# Side-chain changes in an antibody Fv designed against PilT

The target was the twitching motility protein PilT from Bacillota, possibly a single domain of it, and the binder was an antibody Fv.

Target sequence: MIKIIYGAKGSGKTKKIIEMANDSIAKELGDIVFIADTSRYIHEIKYQIRFTNTKESNIKSEDGFIGFIQGMQEANYDIRLFFIDGLARMIGKSIAEMKSCFDRLIQISNKTEATFVLTISEDYEKLPDFIKQFIDKKD

Starting design: VH: QVQLVQSGAEVKKPGASVKVSCKASGYNFTLYQIHWVRQAPGQGLEWMGYIRTFSGSTKYNEKFRGKATMTSDTSASTAYMELSSLRSDDTAVYYCARLDELLTYFDYWGQGTTVTVSS VL: DIVMTQSPSTLSASVGDRVTITCKASQDIYYVLAWYQQKPGKAPKLLISDASTLQSGVPSRFSGSGSGTEFTLTISSLQPDDFATYFCQQLRKLPYTFGQGTKLEIK

Here is the predicted structure of the unmutated complex.
Amino acid sequence: MIKIIYGAKGSGKTKKIIEMANDSIAKELGDIVFIADTSRYIHEIKYQIRFTNTKESNIKSEDGFIGFIQGMQEANYDIRLFFIDGLARMIGKSIAEMKSCFDRLIQISNKTEATFVLTISEDYEKLPDFIKQFIDKKD
Amino acid sequence: QVQLVQSGAEVKKPGASVKVSCKASGYNFTLYQIHWVRQAPGQGLEWMGYIRTFSGSTKYNEKFRGKATMTSDTSASTAYMELSSLRSDDTAVYYCARLDELLTYFDYWGQGTTVTVSS
Amino acid sequence: DIVMTQSPSTLSASVGDRVTITCKASQDIYYVLAWYQQKPGKAPKLLISDASTLQSGVPSRFSGSGSGTEFTLTISSLQPDDFATYFCQQLRKLPYTFGQGTKLEIK
């Protein structure tokens, strides 16, 4: 499953995804991985969550990102939740240019039953249609 | 508006089977699990299992393994539960309910389907 | 399986009363507990998630508290619409289990 936290810069997406990640520990959803392009807020993430800074891991492409996820799952099949903040910044592309990456995430989610929660820095109206399929609009 | 609309009441004889439907509307069906809960007459609530509507994978309460079969049709936004080899103690109201994996509660419920098993 | 035990099984009260319903878990469920209201012939309605989070549209006279193994639902000033059966449910571990219910009756 893919879930999207969307909104313009400064809309509180990072605070929300951190809060959701920390709350997931109590709900016994298997192992939890948090992937970000910065370590600025690592102190806000509970120690039970495996944190990865992609700049320190030199992940800069869609293939590198997908390979990293698949590599972690080959090492640990009990990863049920991935929280991903800053995917567009990691890759250096707009989300609109990443349809194939999300198609691969869908395939991984179907195979492994992992859930991917991602932040996207866009208002709903500007989101690509392939992203809107993952959103229940509640404005 | 989120809705779960279940199929109508069923009267069955012992040994028969029944398939209850749960049609979802007002939200993206594949973003939520569908859970099934039963309530025997004058009794409490029993969790039966769920289906992940995105992948079709299921988990069952051990008590209902072999009794219940849960499926879904994403093109119809509909979940199904089939009960096999019906006995009189399968007489109950059967509810479908929606669960968001991250929020961990049943926020919307179907109206219930009464299944009566009598000779 | 995690056993959820509610008390009392039946509670008689008058309009305006403050009532408290208790739910005990057989093992630590952190805060992963929901409270439901059910009226005769109706599906359960979610009142409170994660032990204390009041759902949208639920009157503020309802509140929940507790963590770990002991939880309470409180109605601060009972209204006629509140006479119903109340269930707790843990969603910490499969199988998800309900308390046996508390029937709140008019005195």
């Amino acid at each position: 499953m893919i879930k999207i936290i969307y909104g313009a810069k400064g809309s509180g997406k990072t605070k929300k995804i951190i809060e959701m990640a920390n709350d997931s520990i109590a709900k016994e959803l298997g192992d939890i991985v948090f992937i970000a392009d910065t370590s600025r807020y690592i102190h806000e993430i509970k120690y039970q969550i495996r944190f990865t800074n992609t700049k320190e891991s030199n992940i800069k492409s869609e293939d590198g990102f997908i390979g990293f996820i698949q590599g972690m799952q080959e090492a640990n099949y009990d990863i049920r939740l991935f929280f991903i903040d800053g995917l567009a910044r990691m890759i250096g592309k707009s989300i609109a240019e990443m349809k194939s990456c999300f198609d691969r995430l869908i395939q991984i989610s179907n195979k492994t039953e992992a859930t991917f929660v991602l932040t996207i820095s866009e208002d709903y109206e500007k989101l690509p249609d392939f992203i809107k399929q993952f959103i229940d609009k509640k404005d | 508006q989120v809705q779960l609309v279940q199929s109508g009441a069923e009267v069955k004889k012992p040994g028969a089977s029944v398939k209850v439907s749960c049609k979802a509307s007002g939200y993206n069906f594949t973003l939520y699990q569908i859970h099934w809960v039963r309530q025997a007459p004058g009794q409490g609530l029993e969790w039966m299992g769920y289906i992940r509507t995105f992948s079709g994978s299921t988990k069952y309460n051990e008590k209902f393994r072999g009794k219940a079969t849960m499926t879904s049709d994403t093109s119809a936004s509909t979940a199904y539960m089939e009960l096999s080899s019906l006995r009189s103690d399968d007489t109950a109201v059967y509810y479908c309910a929606r669960l968001d994996e991250l929020l961990t509660y049943f926020d919307y419920w179907g109206q219930g389907t009464t299944v009566t098993v009598s000779s | 399986d995690i056993v959820m035990t509610q008390s009392p099984s039946t509670l008689s009260a008058s309009v305006g009363d403050r009532v408290t319903i208790t739910c005990k878990a057989s093992q630590d469920i952190y805060y992963v507990l929901a409270w439901y209201q059910q009226k005769p012939g109706k599906a359960p309605k979610l009142l409170i998630s994660d032990a204390s989070t009041l759902q949208s549209g639920v009157p503020s006279r309802f509140s929940g508290s507790g963590s770990g193994t002991e939880f309470t639902l409180t109605i601060s000033s009972l209204q006629p619409d509140d006479f119903a059966t109340y269930f707790c449910q843990q969603l910490r571990k499969l199988p998800y289990t309900f308390g046996q219910g508390t029937k709140l009756e008019i005195k």

Numbering is sequential along each chain. Binder residues are marked VH or VL, and residues without a chain label belong to the target.

In the starting model, VH covered the target's strand residues Met1, Lys3, Leu81 and Thr115 and reached both Glu113 and the stretch from Gln133 to Asp136. VL lay against the end of a target helix around Ala26 and Lys27. VH Asp100 formed a salt bridge with target Lys3, as did VL Asp50 with Lys27.

All structures and effects on binding were computed, not measured, with each outcome reflecting how a structure prediction model judged the interface. Each candidate was made from the best design so far, called the baseline, and compared with it.

## 1. VL Y30V

The change VL Y30V in CDR-L1 was predicted to stabilize the complex. Valine rested against target Ala26 as tyrosine had, although VL Arg92 lost its packing there. An alanine offers little surface, so the large aromatic ring was probably unnecessary, but the contacts did not show why removing it helped. This candidate became the baseline.

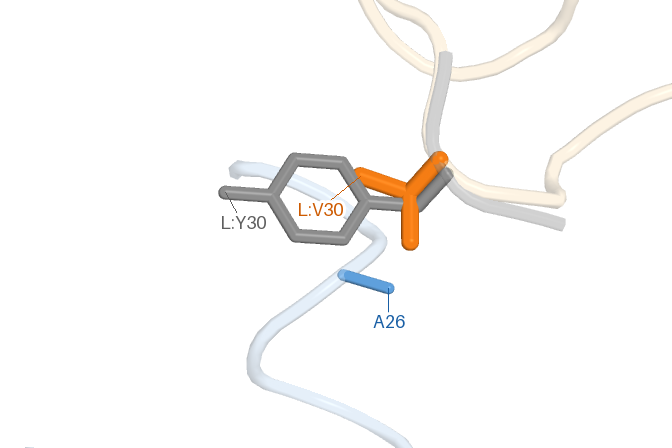
VL Y30V beside target Ala26, with the old side chain in gray, the new one in orange and the target in blue. These views use one predicted model apiece and draw its polar contacts as dashes; the text goes by what most predictions agree on, which may be fewer bonds.

## 2. VH L31H

With VH L31H in CDR-H1, the design was expected to be a far weaker binder. Leucine had lain against target Phe134, Ile135 and Asp136, whereas the histidine variant could not be placed reliably. A rigid, polar ring may be a poor match for this largely hydrophobic patch. Leucine was retained.

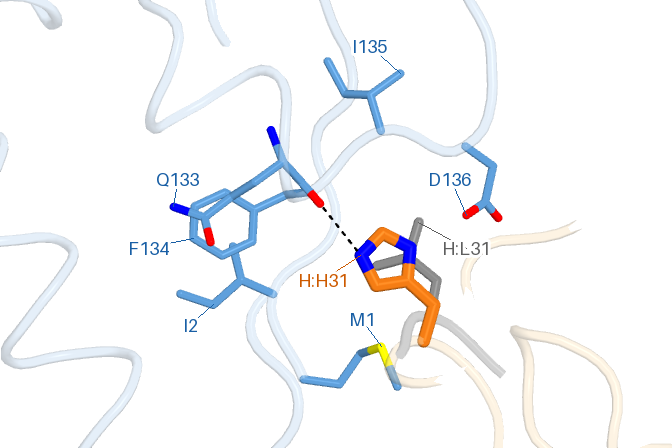
VH L31H with target Met1, Ile2 and the stretch from Gln133 to Asp136.

## 3. VH L103E

VH L103E in CDR-H3 produced a large predicted loss. Leucine had hydrogen-bonded to target Lys27 through its backbone, and the glutamate variant had no dependable modelled arrangement. Glutamate has the same backbone groups, so that contact did not explain the result. The baseline was unchanged.

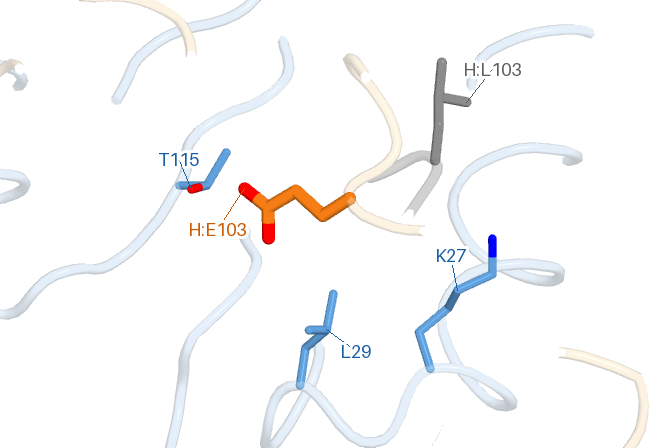
VH L103E laid onto the earlier design's pose, with target Lys27, Leu29 and Thr115.

## 4. VL Y31S

The CDR-L1 change VL Y31S was predicted to be severely damaging. Tyrosine had packed against target Ala26 and hydrogen-bonded to the backbone of Asp23, while serine made no consistent contact. Serine also carries a hydroxyl, but it is presumably too short to reach the helix and has no ring to lay against it. Tyrosine stayed.

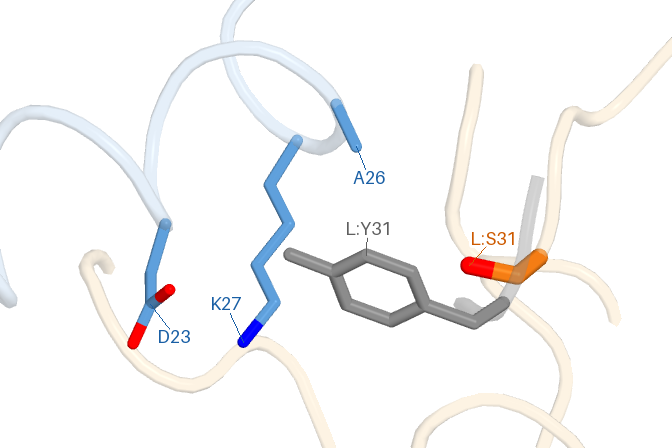
VL Y31S with target Asp23, Ala26 and Lys27.

## 5. VH Q33D

The candidate carrying VH Q33D in CDR-H1 ranked better than the baseline. Glutamine had made no persistent contact, and aspartate only grazed target Met1. Elsewhere, VH Arg52 shifted its packing from target Glu113 to Met1, and VH Glu101 came to rest against Leu29. The benefit may have been indirect, with the shorter, charged side chain helping to position neighbouring loops. The change was carried forward.

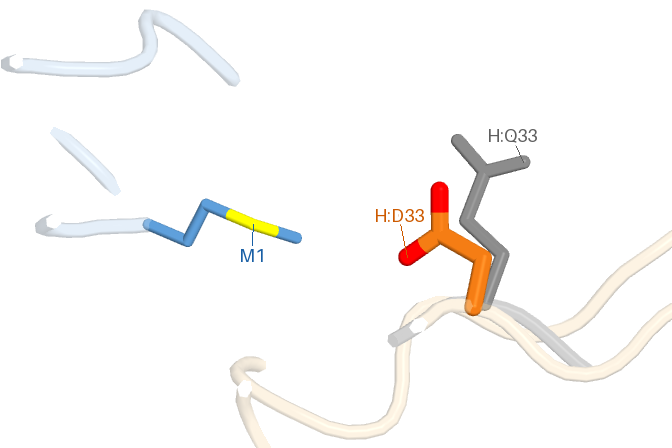
VH Q33D beside target Met1.

## 6. VH R52H

VH R52H in CDR-H2 was predicted to destabilize the complex greatly. Arginine had packed against target Met1 and hydrogen-bonded to the backbone of Glu113. With histidine, the placement of the Fv became uncertain. Arginine combines a long aliphatic stem with a hydrogen-bonding tip, and a shorter residue probably could not serve both contacts. The change was discarded.

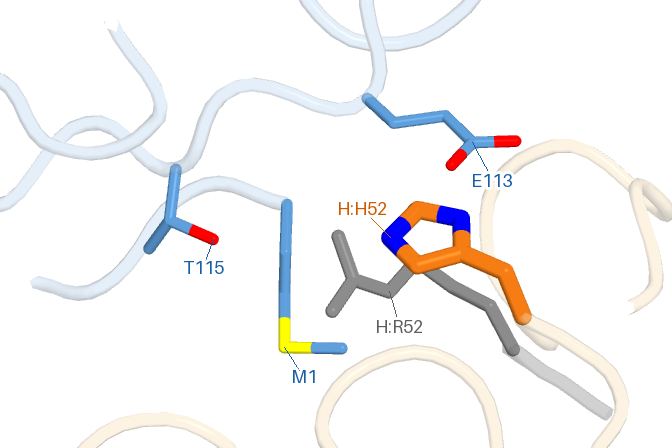
VH R52H with target Met1, Glu113 and Thr115.

## 7. VL V30M

VL V30M in CDR-L1 was predicted to be tolerated, with no clear gain or loss. Methionine met target Ala26 just as valine did. Its extra length found no further partner, which suggested that this position had little more hydrophobic surface to cover. The baseline kept valine.

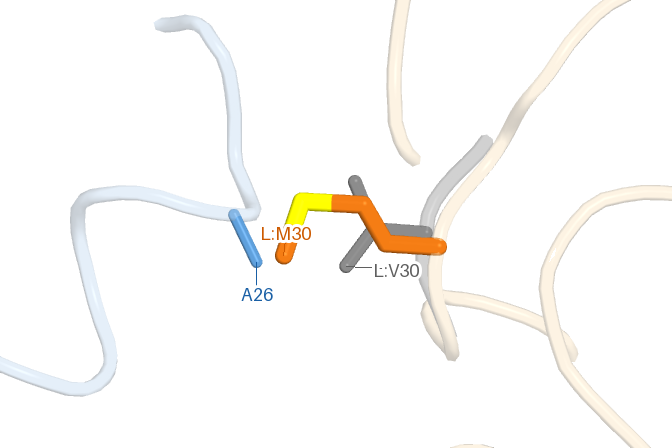
VL V30M beside target Ala26.

## 8. VL L91W

With VL L91W in CDR-L3, the design ranked about level with the baseline. Both leucine and tryptophan only brushed target Lys27. Around them, VH Phe54 gained packing against Asn110, the VH Glu101 backbone bonded to Lys27, and VL Arg92 bonded to the Ile25 backbone.

In exchange, hydrogen bonds from the VH Leu31 backbone to Lys3 and from VH Thr104 to Lys27 disappeared, as did VL Val32 packing against Lys27. The larger ring seemed to redistribute contacts without net benefit, and it was not adopted.

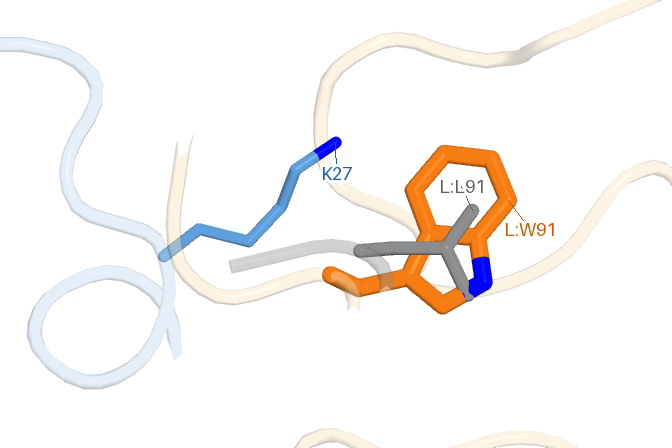
VL L91W beside target Lys27.

## 9. VH L102I and VL R92G

Combining VH L102I in CDR-H3 with VL R92G in CDR-L3 gave a predicted loss. Isoleucine kept leucine's packing against target Lys3 and Leu81, added Met20 and Val117, and made a backbone hydrogen bond to Lys27. Glycine, however, only skimmed the target, whereas arginine had bonded to the Ala26 backbone and both packed and formed a salt bridge with Glu28.

VH Arg52 also moved from Met1 toward Glu113 and Thr115, and VH Thr104 lost its hydrogen bond to Lys27. Removing the VL arginine may have outweighed the new packing, but neither change was tested alone. Neither was kept.

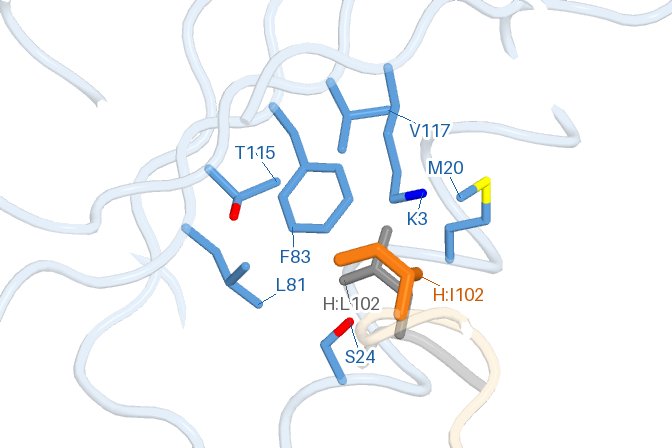
VH L102I with target residues including Lys3, Met20, Leu81 and Val117.

## 10. VH E101V and VH T104V

Together, the CDR-H3 changes VH E101V and VH T104V were predicted to be advantageous. VH Glu101 had touched target Leu29 and hydrogen-bonded to Thr115, and its replacement packed against Met1 instead. VH Val104 kept threonine's packing against Lys27 without the hydrogen bond. VH Leu102 gained contact with Val117 and VL Lys93 with Leu29, while VL Arg92 lost its packing and salt bridge with Glu28.

Nonpolar side chains may suit a surface formed by methionine and the aliphatic part of lysine, where polar groups must shed water to bind. The contribution of each valine could not be separated. Both entered the baseline.

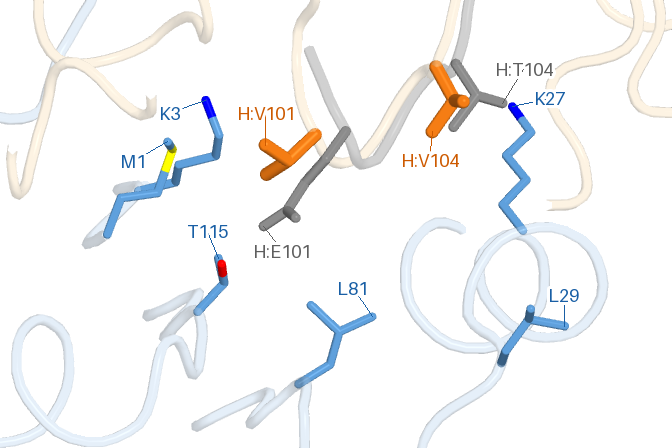
VH E101V and VH T104V with target Met1, Lys3, Lys27, Leu29, Leu81 and Thr115.

## 11. VH S57H and VH L102W

The candidate with VH S57H in CDR-H2 and VH L102W in CDR-H3 was expected to be a weaker binder. Histidine preserved serine's hydrogen bond to target Glu113, packed against that residue and bonded to the Asn110 backbone. Tryptophan kept Lys3 and Val117, gave up Leu81, and reached Met1, Met20 and Thr115, hydrogen-bonding to the last.

Meanwhile, VH Leu31 lost its backbone bond to Lys3, VH Phe54 left Ile2, and VL Lys93 left Leu29. The added bulk may have made local contacts at the expense of the surrounding fit, although either change could have been responsible. Both were dropped.

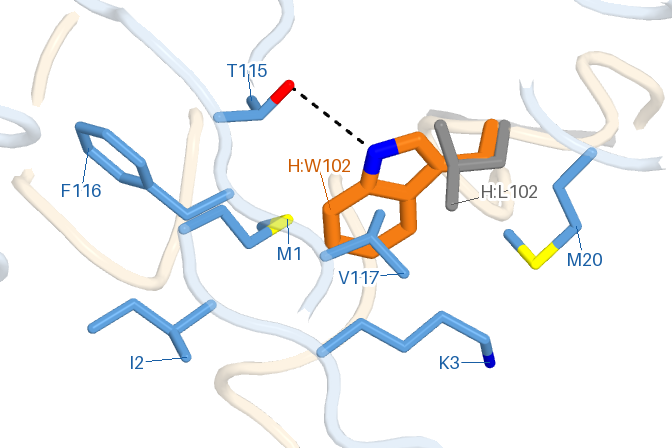
VH L102W with target residues including Met1, Lys3, Met20, Thr115 and Val117.

## 12. VH L103R

VH L103R in CDR-H3 brought neither a predicted gain nor a loss. Arginine kept leucine's backbone hydrogen bond to target Lys27, and VH Arg52 gained one to the Glu113 backbone. The position appeared to act through its main chain in this baseline, leaving the new positive charge without a partner on the target. Leucine remained.

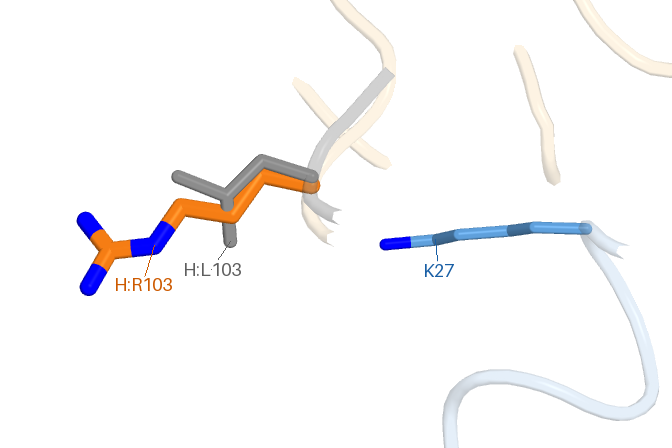
VH L103R beside target Lys27.

## 13. VH D33L

The design with VH D33L in CDR-H1 ranked worse. Like aspartate, leucine made only glancing contact with target Met1. However, VH Phe54 lost its packing against Met1, Ile2 and Phe134, while VH Arg52 gained packing against Glu113 and VL Arg92 against Ala26. As in candidate 5, this position seemed to act through its neighbours, here perhaps by unseating the phenylalanine. Aspartate was retained.

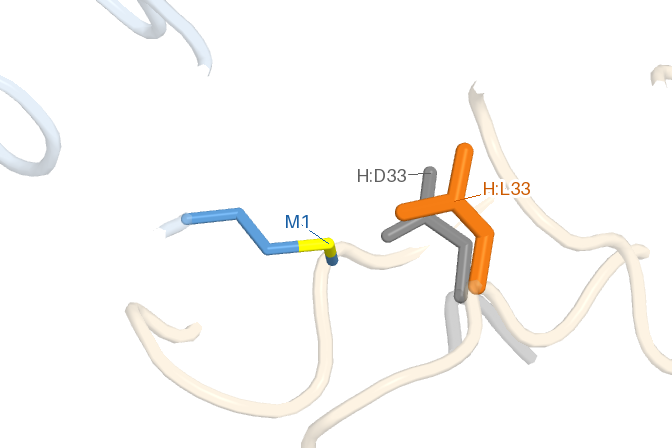
VH D33L beside target Met1.

## 14. VH L103E

On the current baseline, VH L103E in CDR-H3 was predicted to be tolerated, ranking about the same. The backbone hydrogen bond to target Lys27 persisted, and VH Arg52 gained a bond to the Glu113 backbone.

The same change had ranked far worse in candidate 3, before VH Q33D, E101V and T104V were present. One possible reason is that glutamate then joined both VH Asp100 and VH Glu101, crowding negative charge into one loop, but no candidate isolated that effect. The baseline kept leucine.

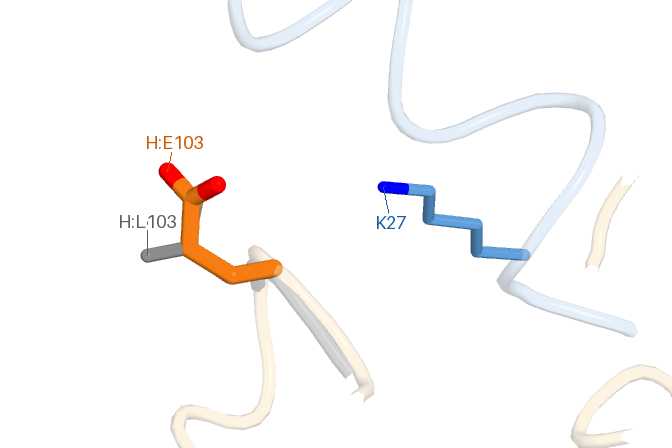
VH L103E beside target Lys27.

## 15. VL V30S

After VL V30S in CDR-L1, the design was expected to bind about as well as the baseline. Serine had only marginal contact with target Ala26, where valine had packed, and VH Arg52 gained a hydrogen bond to the Glu113 backbone. Since valine, methionine and serine ranked alike, the gain in candidate 1 probably owed more to removing tyrosine than to adding valine. Serine was not carried forward.

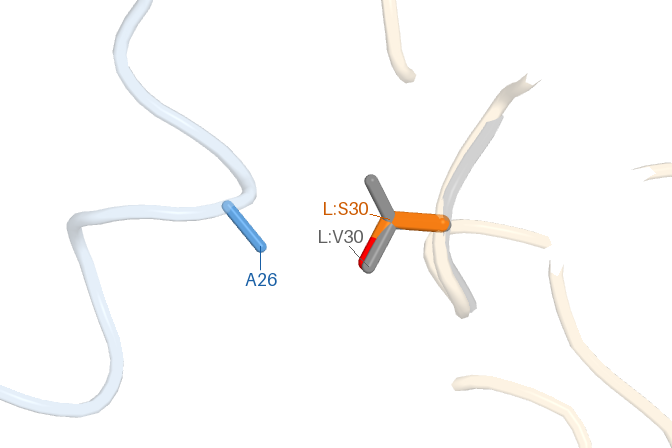
VL V30S beside target Ala26.

## 16. VH R52N and VL R92I

Pairing VH R52N in CDR-H2 with VL R92I in CDR-L3 led to a large predicted loss. VH Arg52 had packed against target Met1 and formed a salt bridge with Glu113, despite lying near the like-charged Arg80. Asparagine offered only a hydrogen bond to Glu113. VL Arg92 had bonded to the Ala26 backbone and lain against Leu29, whereas isoleucine scarcely reached Ala26 and Lys27.

VH Ser57 also lost its bond to Glu113, and VH Phe54 exchanged Ile2 and Phe134 for Asn110. The result was consistent with a need for arginine's reach, as in candidates 6 and 9, but it could not be assigned to either position. The baseline stood.

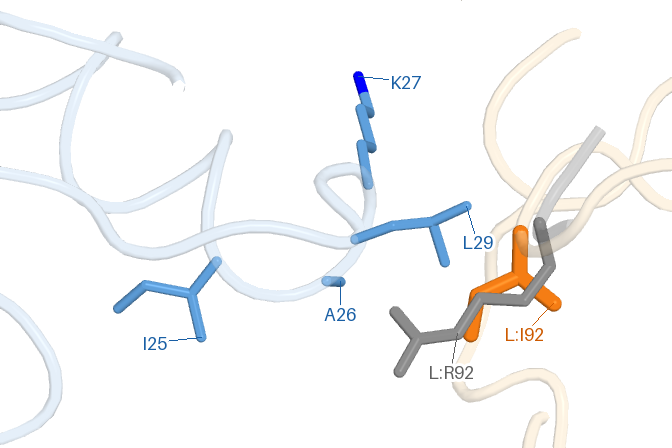
VL R92I with target Ile25, Ala26, Lys27 and Leu29.

## The final design and what the predictions favor

The best design was candidate 10, which carried VL Y30V, VH Q33D, VH E101V and VH T104V. It ranked far better than the start, and its interface was predicted with confidence.

Final design: VH: QVQLVQSGAEVKKPGASVKVSCKASGYNFTLYDIHWVRQAPGQGLEWMGYIRTFSGSTKYNEKFRGKATMTSDTSASTAYMELSSLRSDDTAVYYCARLDVLLVYFDYWGQGTTVTVSS VL: DIVMTQSPSTLSASVGDRVTITCKASQDIVYVLAWYQQKPGKAPKLLISDASTLQSGVPSRFSGSGSGTEFTLTISSLQPDDFATYFCQQLRKLPYTFGQGTKLEIK

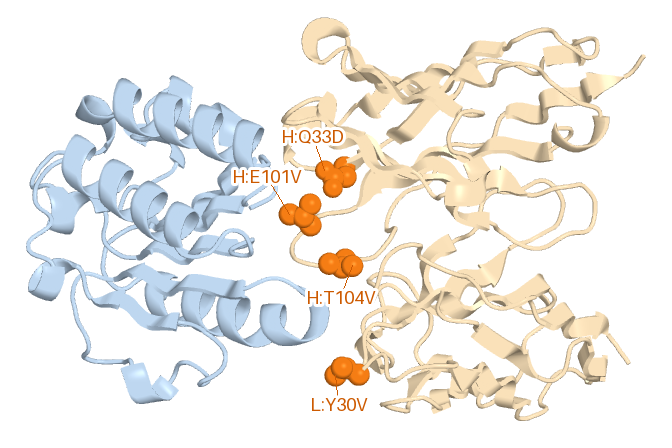
The whole final complex, with the target in pale blue, the binder in pale orange and the side chains that differ from the start as orange spheres.

The predictions favor a hydrophobic VH surface over the target's strands and nearby patches: VH Leu31 against Phe134 and Ile135, VH Phe54 against Met1, Ile2, Ile106 and Phe134, and VH Leu102 against Lys3, Leu81 and Val117. Valines at VH 101 and 104 are favored as a pair, and aspartate is preferred to glutamine or leucine at VH 33.

Around this surface, the predictions favor side chains long enough to both pack and make polar contacts, notably VH Arg52 at Met1 and Glu113 and, less certainly, VL Arg92 at Ala26 and Leu29. Tyrosine is favored at VL 31, against Ala26. The modelled salt bridges from VH Asp100 to Lys3 and VL Asp50 to Lys27, and hydrogen bonds from VH Asn28 and VH Tyr32 to Asp136, complete the main contacts, although those positions were never varied.

There is predicted latitude at VL 91, at VL 30 among the non-aromatic residues tried, and at VH 103 in the final background. The predictions argue against histidine at VH 31 or 52, serine at VL 31, enlarging VH 57 and 102 together, and glutamate at VH 103 in the starting VH sequence.